Engineer: What surface does this nanobody cover?

Analyst: A mostly helical patch of an RNA polymerase sigma-70 factor from Chitinophagaceae, mixing aromatic and polar side chains. All structures and outcomes here are model predictions, untested by experiment.

Engineer: The target is: MLDVQDDIIVAFRQGDRAAFNTIYLQLRKPIITFCKYMVPLDDAEDITSDVFVRLWKFREQWNTINDVKAFLYVSARNGCLNFLKQQKTRSDKQKEIAGFLERQQEMILQSQIESELISLIKTEVDNLPDTCRTVFTLSYFEGYENAEIAERLSISDKTVRNLKSIALKTIKKNLESKGLQLSGILMLVQMIKRLP

The starting binder, numbered sequentially rather than by an antibody scheme, is: EVQLVESGGGLVQTGDSLRLSCAASGSTFNIFMMAWFRQAPGKQRELVARVNLLGSTDYADFAKVRFTISRDTAKQTVYLQMSSLRPEDTAVYYCAVLDEYSLYWGQGTQVTVSS

Predicted structure:
């Protein structure tokens, strides 16, 4: 299974229907699955279709696949919320689902934002010096404690803490140079704290 | 409705710099793209630069070296720093803003570069 890449975005921007179809086939199911947390399946399919129509309408405006994903997820979430707001009469089950989805919507949206930020962080992690990258990966992706990392790499616990600090500062600086704010970094920290 | 307030145009000499700004207000939706386009007399409107929600930028070939687009997310404002201006840069410069549903255009600001 091939991931959608930024070179297909160039063709999509130029109106290539095969490029659009590739994006659609790869991202339609994830978007419908995301919407089903909030609305019934038939409505999730309708909302998803509408969002893809607008993705095509504004095709000239996208630079990267991450821009496309951001548009799709944010627009789909907002479409679902608008659907729920426009329900004039709700059954007790619909009220229970709406209340649950408001809580789950926040968790799902936060999880989706954290997933996109993790993808950006992995890019910056791959660009770290080898030792910083190794310490960061063992700590934040694999869940080792500082003492375990120190023993595994035959370095001091203080060196582990210093390398983690350097890695975080580097990643923060690079994200900020790309126009991404500290709030995205805080979301990453919160997600890391929640890892088993 | 999104309201766009453009500023910073004017008459300058070859080699000068200008900074255009465009403030967007009134949107209740996420803004996914802010951009500058230009239109010289008798020519079609053309992209100068754009910046998307996640900060990615795209420049026309003529702008890559001399122009820089930036965005202040807190102010919902996009800037175009233009350097080493040439007479062929003379045009009306338009701000464009894309929210979830619509692409909005400013009224344009004139930039005139004399020899």
């Amino acid at each position: 299974m091939l991931d959608v890449q930024d070179d297909i975005i160039v063709a999509f921007r130029q109106g290539d229907r095969a490029a659009f179809n590739t994006i659609y086939l790869q991202l339609r199911k994830p978007i419908i699955t995301f919407c089903k947390y909030m609305v019934p399946l038939d409505d999730a399919e309708d909302i998803t279709s509408d969002v893809f129509v607008r993705l095509w309408k504004f095709r000239e405006q996208w630079n990267t696949i991450n821009d496309v994903k951001a548009f799709l997820y944010v627009s789909a979430r907002n479409g679902c919320l608008n659907f729920l707001k426009q329900q004039k009469t709700r059954s007790d089950k619909q009220k229970e689902i709406a209340g649950f989805l408001e809580r789950q919507q926040e968790m799902i949206l936060q999880s989706q934002i954290e997933s996109e930020l993790i993808s950006l962080i992995k890019t910056e992690v791959d660009n770290l010096p080898d030792t910083c990258r190794t310490v960061f990966t063992l700590s934040y992706f694999e869940g080792y404690e500082n003492a375990e990392i120190a023993e595994r790499l035959s370095i001091s616990d203080k060196t582990v803490r210093n390398l983690k600090s350097i890695a975080l500062k580097t990643i923060k600086k690079n994200l900020e140079s790309k126009g991404l704010q500290l709030s995205g970094i805080l979301m990453l920290v919160q997600m890391i704290k929640r890892l088993p | 409705e999104v309201q766009l307030v453009e500023s910073g145009g004017g008459l300058v000499q070859t080699g000068d710099s200008l900074r255009l700004s465009c403030a967007a207000s009134g949107s209740t939706f996420n803004i996914f793209m802010m951009a500058w386009f230009r239109q010289a007399p008798g020519k079609q409107r053309e992209l100068v630069a754009r910046v998307n929600l996640l900060g990615s930028t795209d420049y026309a070939d003529f702008a890559k070296v001399r122009f820089t687009i930036s965005r202040d997310t807190a102010k919902q404002t996009v800037y175009l720093q233009m350097s080493s201006l040439r007479p062929e840069d003379t045009a009306v410069y338009y701000c464009a803003v894309l929210d979830e549903y619509s692409l909005y255009w400013g009224q344009g600001t004139q930039v005139t570069v004399s020899s």

The first candidate swaps N30D and N52G. Binder Asn30 touches target Val74 and hydrogen-bonds to Asn78; Asn52 bonds to target Asp67 and the Gln61 backbone. Keep it or drop it?

Analyst: Keep it; predicted binding improves greatly, making this the running best. Asp30 retains only Val74, and Gly52 gives up both bonds, but binder Arg50 gains backbone hydrogen bonds with target Gln61 and Asn63. Glycine may let CDR2 settle closer, though neither swap is isolated.

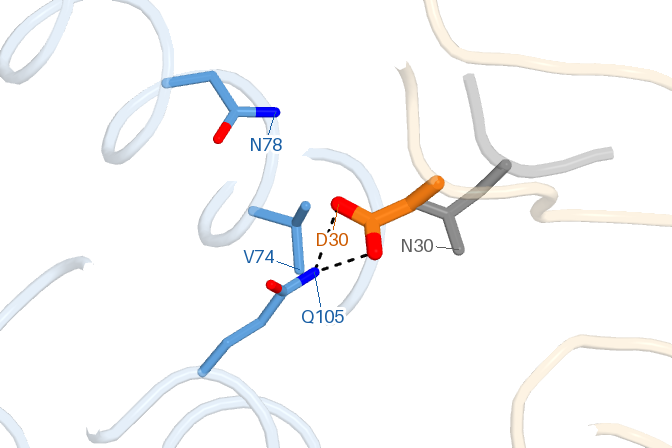
N30D near target Val74, Asn78 and Gln105, with the old side chain gray, the new orange and the target blue. Throughout, dashed lines are the polar contacts of just the one model drawn; the text follows the consensus of the predictions, so the two can differ.

Engineer: Next come S56T, L98V and S102T. Ser56 hydrogen-bonds to target Asn63 and Asp67, Leu98 rests against Phe58, Gln61 and Trp62, and Ser102 grazes Phe58. True or false: this candidate binds less tightly than the running best.

Analyst: True, far less tightly in the prediction, with no reliable placement. Threonine may crowd the polar site, or valine may fall short of the aromatics.

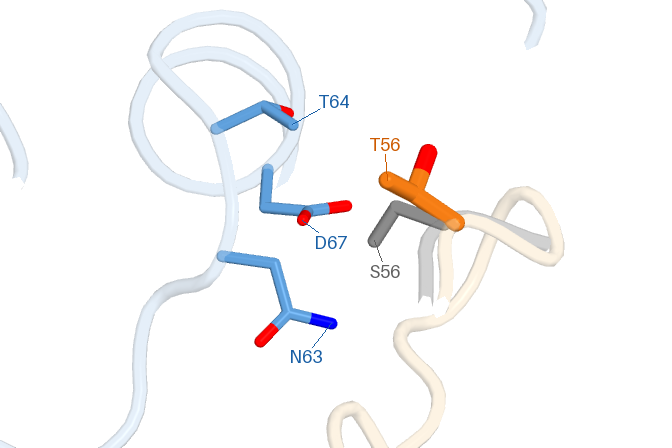
S56T overlaid on the earlier pose, near target Asn63, Thr64 and Asp67.

Engineer: Take F32I with Y101D. Phe32 lies against target Phe71 and Val74, and Tyr101 against Arg54. Is this a stronger binder?

Analyst: No, it's predicted to be much weaker, and its position is uncertain. Both swaps remove rings, whose broad faces probably matter.

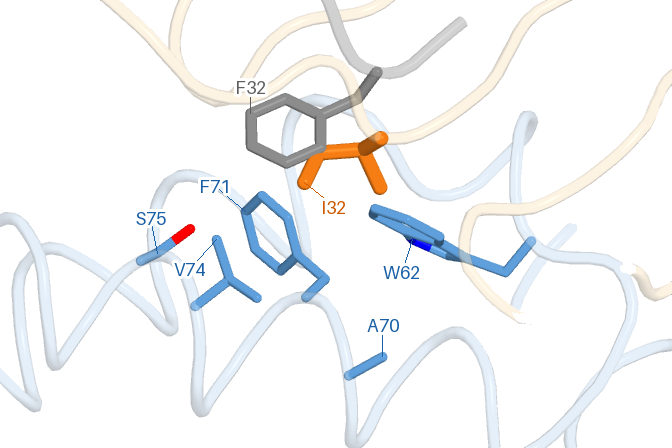
F32I near target Trp62, Phe71 and Val74.

Engineer: Arg50 hydrogen-bonds along target Glu60, Gln61 and Asn63, close to the like-charged Arg13. Leu53 touches target Leu109. Is binding gained or reduced with R50K and L53R?

Analyst: Sharply reduced, in a model that finds no convincing fit. Lysine keeps the charge but probably can't reproduce arginine's branching hydrogen bonds.

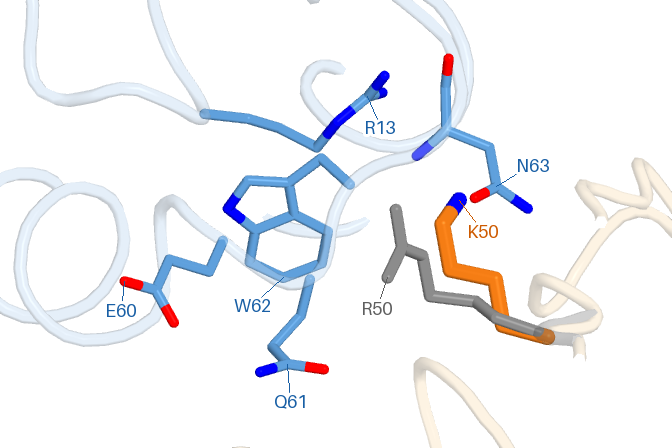
R50K overlaid on the earlier pose, near target Arg13, Glu60 and Gln61.

Engineer: Asp30 touches target Val74, Arg50 holds its network, and Asp58 forms a salt bridge with target Arg13. Describe the change in predicted affinity from D30W, R50E and D58K.

Analyst: It falls steeply, leaving no dependable pose. Glu50 could attract Arg13, but probably forfeits the network, while Lys58 reverses the bridging charge.

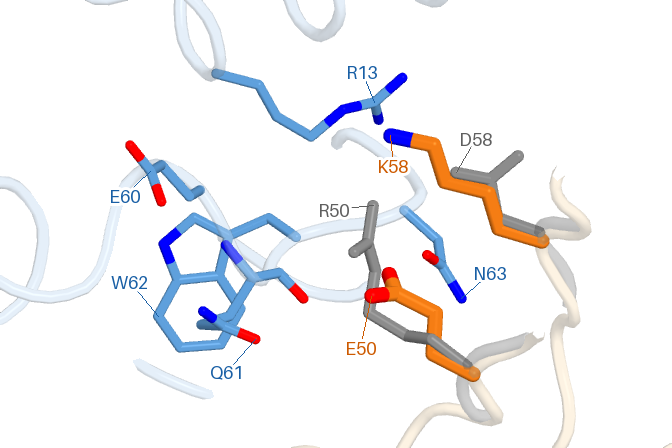
R50E and D58K overlaid on the earlier pose, near target Arg13, Gln61 and Asn63.

Engineer: Gly52 skims target Asn63 and Asp67, Leu53 meets Leu109, and Leu103 brushes Phe58 and Gln61. Would G52V, L53I and L103K hold the target more firmly?

Analyst: No, far less firmly, the model predicts. Val52 presses against target Trp62, Asn63 and Asp67, while Ile53 and Lys103 make little contact. Binder Arg50 loses the backbone bonds it had gained, suggesting that bulk at 52 props the loop away.

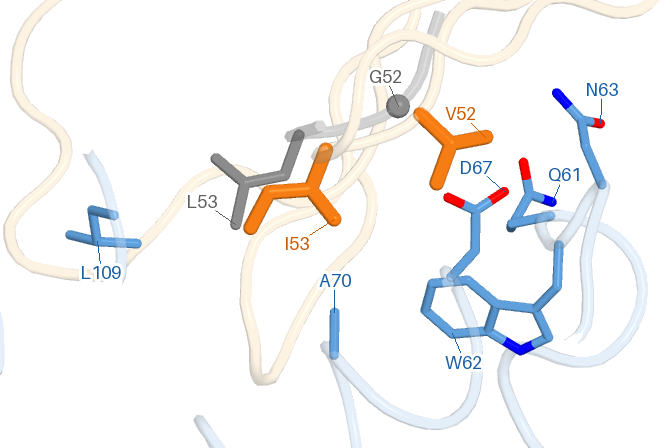
G52V and L53I near target Trp62, Asn63, Asp67 and Leu109.

Engineer: Now G52F, D58N and L98R. Gly52 is near target Asn63, Asp58 pairs with Arg13, and Leu98 sits against Phe58 and Trp62. Keep or drop?

Analyst: Drop it; predicted binding suffers badly, and the docking is unresolved. Crowding at 52, a lost salt bridge or a charge on the aromatic patch could each be responsible.

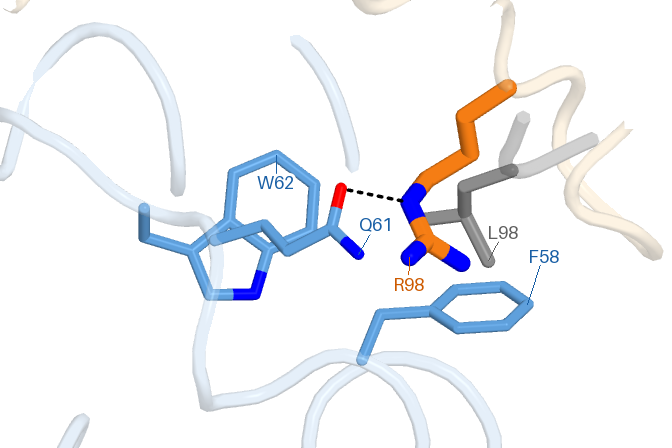
L98R near target Phe58, Gln61 and Trp62.

Engineer: Asp30 contacts target Val74, and Leu54 contacts Asn66 and Ala70. True or false: D30Y with L54R binds less tightly than the running best.

Analyst: True, by a wide predicted margin. Tyr30 adds target Ile108 and Leu109, and binder Arg54 bridges to Glu114, but leaves leucine's site. These contacts may reflect a shifted, poorer fit.

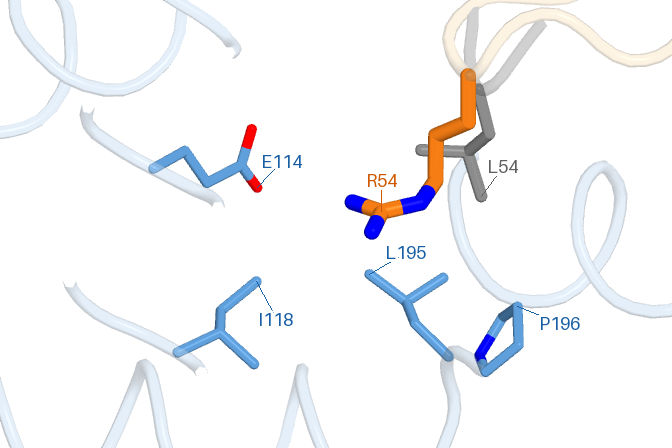
L54R, with the old binder overlaid on the new pose, near target Glu114, Ile118 and Leu195.

Engineer: Phe32 covers target Phe71 and Val74, Arg50 bonds around Gln61, and Leu98 meets Phe58 and Trp62. Do F32L, R50L and L98M make a stronger binder?

Analyst: No, a far weaker one is predicted, without a trustworthy pose. Leucine's side chain cannot hydrogen-bond at 50, and it offers less surface at 32; either may hurt.

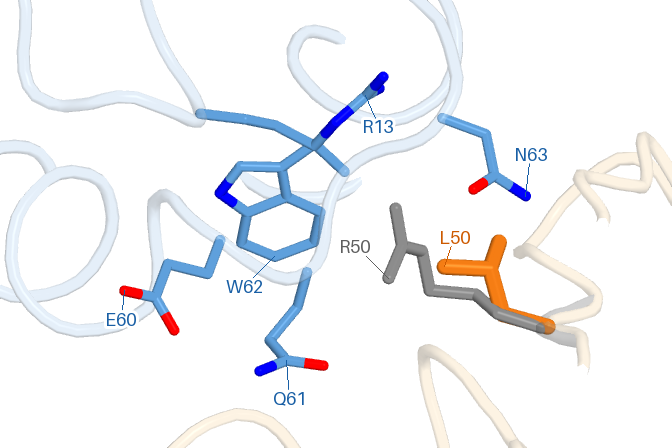
R50L overlaid on the earlier pose, near target Glu60, Gln61 and Asn63.

Engineer: Phe32 faces target Phe71, Leu53 faces Leu109, and Ser56 bonds to Asn63 and Asp67. Is binding gained or reduced with F32I, L53P and S56N?

Analyst: Heavily reduced in the prediction, with no settled arrangement. The ring is gone again, and proline may distort CDR2.

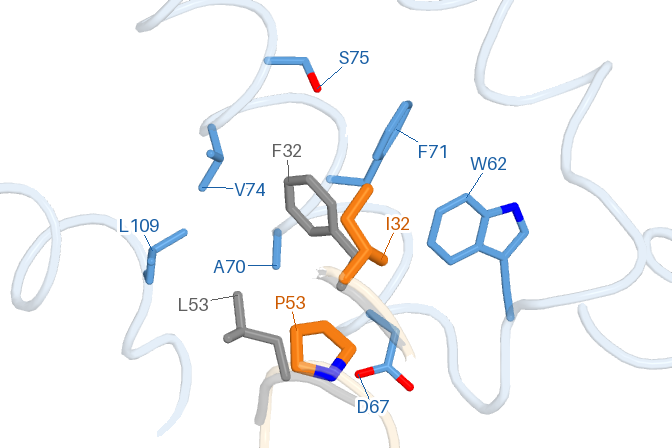
F32I and L53P overlaid on the earlier pose, near target Phe71, Val74 and Leu109.

Engineer: Consider V51T, E100D and S102T. Val51 and Ser102 graze target Asn63 and Phe58, respectively. Glu100 bridges to target Arg54, touches Ser75 and bonds to Asn78. What happens to predicted affinity?

Analyst: It falls, though less drastically. Both threonines remain peripheral. Asp100 hydrogen-bonds to Ser75 and Asn78 and keeps a backbone bond with Arg54, but loses the salt bridge, probably because it is one carbon shorter.

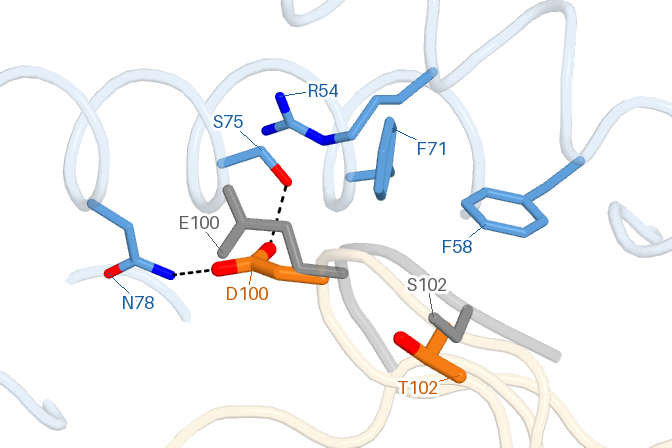
E100D and S102T near target Arg54, Phe58, Ser75 and Asn78.

Engineer: Arg50 bonds along target Glu60 to Asn63, and Asp58 pairs with Arg13. Would R50I and D58N give a firmer hold?

Analyst: No, the predicted hold is much looser and its geometry uncertain. Removing the repulsion with Arg13 apparently can't repay the lost polar contacts.

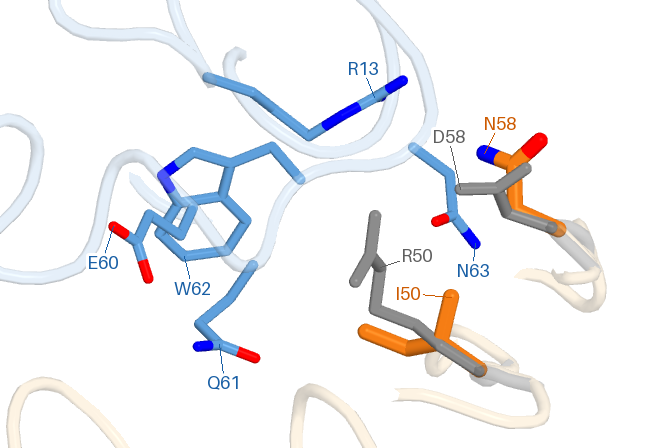
R50I and D58N overlaid on the earlier pose, near target Arg13, Gln61 and Asn63.

Engineer: Asp30 touches target Val74, and Phe32 touches Phe71 and Val74. Would you keep D30E with F32W?

Analyst: Either way; predicted binding hardly shifts, so the running best stands. Trp32 adds target Trp62 and Ala70, while Glu30 leaves Val74 and only brushes Gln105. A larger ring seems tolerated, though gains and losses may cancel.

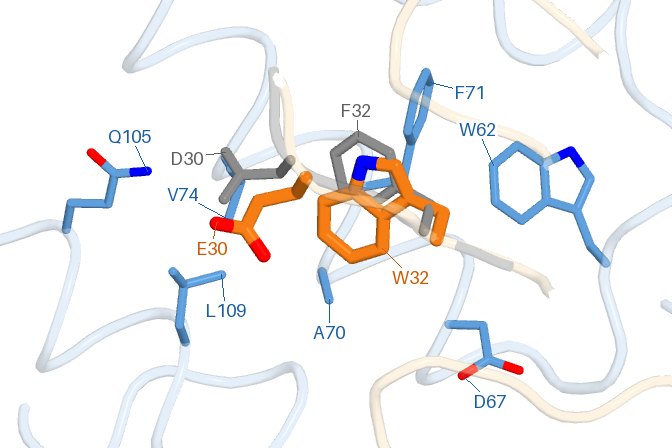
F32W and D30E near target Trp62, Phe71, Val74 and Gln105.

Engineer: Leu53 touches target Leu109, Leu54 touches Asn66 and Ala70, and Thr57 skims Asn63. True or false: L53M, L54T and T57V together bind less tightly than the running best.

Analyst: False; they're predicted to bind more tightly, and this becomes the running best. Met53 reaches target Ile108, and Val57 stays marginal. Thr54 touches Asn66 and Leu109 and hydrogen-bonds to Asp67 through backbone and side chain. Its hydroxyl plausibly suits that acid, though the swaps share the credit.

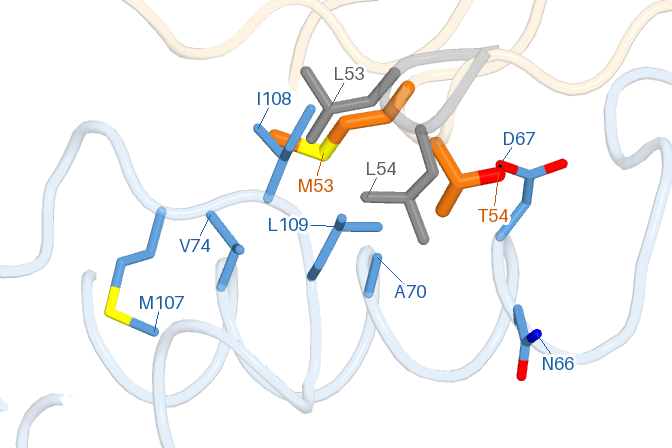
L54T and L53M near target Asn66, Asp67, Ile108 and Leu109.

Engineer: Thr54 and Ser56 both bond to target Asp67, and Glu100 bridges to Arg54. Do T54N, S56G and E100D make a stronger binder?

Analyst: No, predicted binding is far weaker, with no clear docking. Losing both hydroxyls and shortening the acid may loosen CDR2 and CDR3 together.

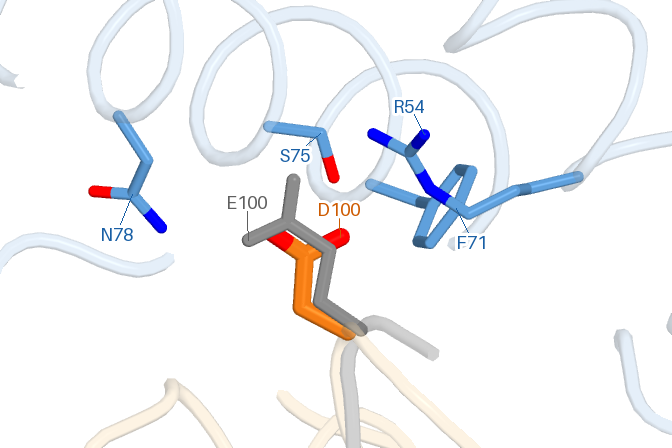
E100D overlaid on the earlier pose, near target Arg54, Ser75 and Asn78.

Engineer: Thr54 bonds to target Asp67, Glu100 engages Arg54 and Asn78, and Leu103 grazes Phe58 and Gln61. Is binding gained or reduced with T54V, E100Y and L103G?

Analyst: Greatly reduced, by prediction, and the binder can't be placed with confidence. Valine lacks threonine's hydroxyl and tyrosine lacks glutamate's charge, which could undo both anchors.

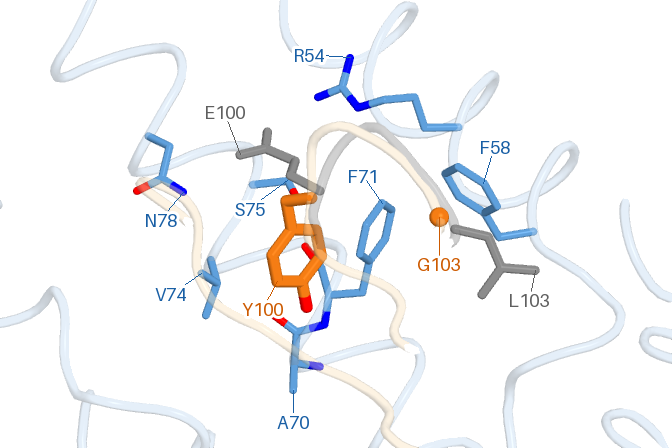
E100Y and L103G overlaid on the earlier pose, near target Arg54, Phe58 and Asn78.

Engineer: Which design is best overall?

Analyst: The one carrying N30D, N52G, L53M, L54T and T57V, with a confidently modelled interface and far better predicted binding than the start: EVQLVESGGGLVQTGDSLRLSCAASGSTFDIFMMAWFRQAPGKQRELVARVGMTGSVDYADFAKVRFTISRDTAKQTVYLQMSSLRPEDTAVYYCAVLDEYSLYWGQGTQVTVSS

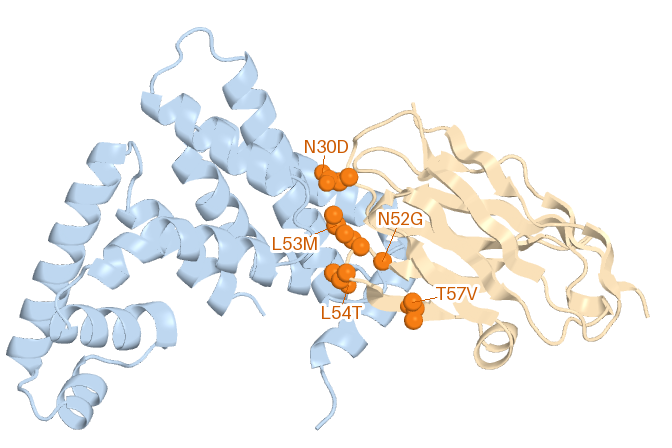
The final complex, target pale blue and binder pale orange, with changed side chains as orange spheres.

Engineer: So what does this target want?

Analyst: The predictions favor an aromatic at binder position 32 against target Trp62, Phe71 and Val74, and leucine at 98 against Phe58 and Trp62. In CDR2 they favor arginine at 50 for the target's Glu60 to Asn63 stretch, glycine at 52, hydrophobic methionine at 53, and small hydroxyl side chains at 54 and 56 for target Asp67. Glutamate at 100 and tyrosine at 101 suit target Arg54.

Because swaps came in groups, individual roles remain inferred. Still, the predictions argue against replacing Arg50, adding bulk at 52, removing the ring at 32, or shortening or neutralizing Glu100.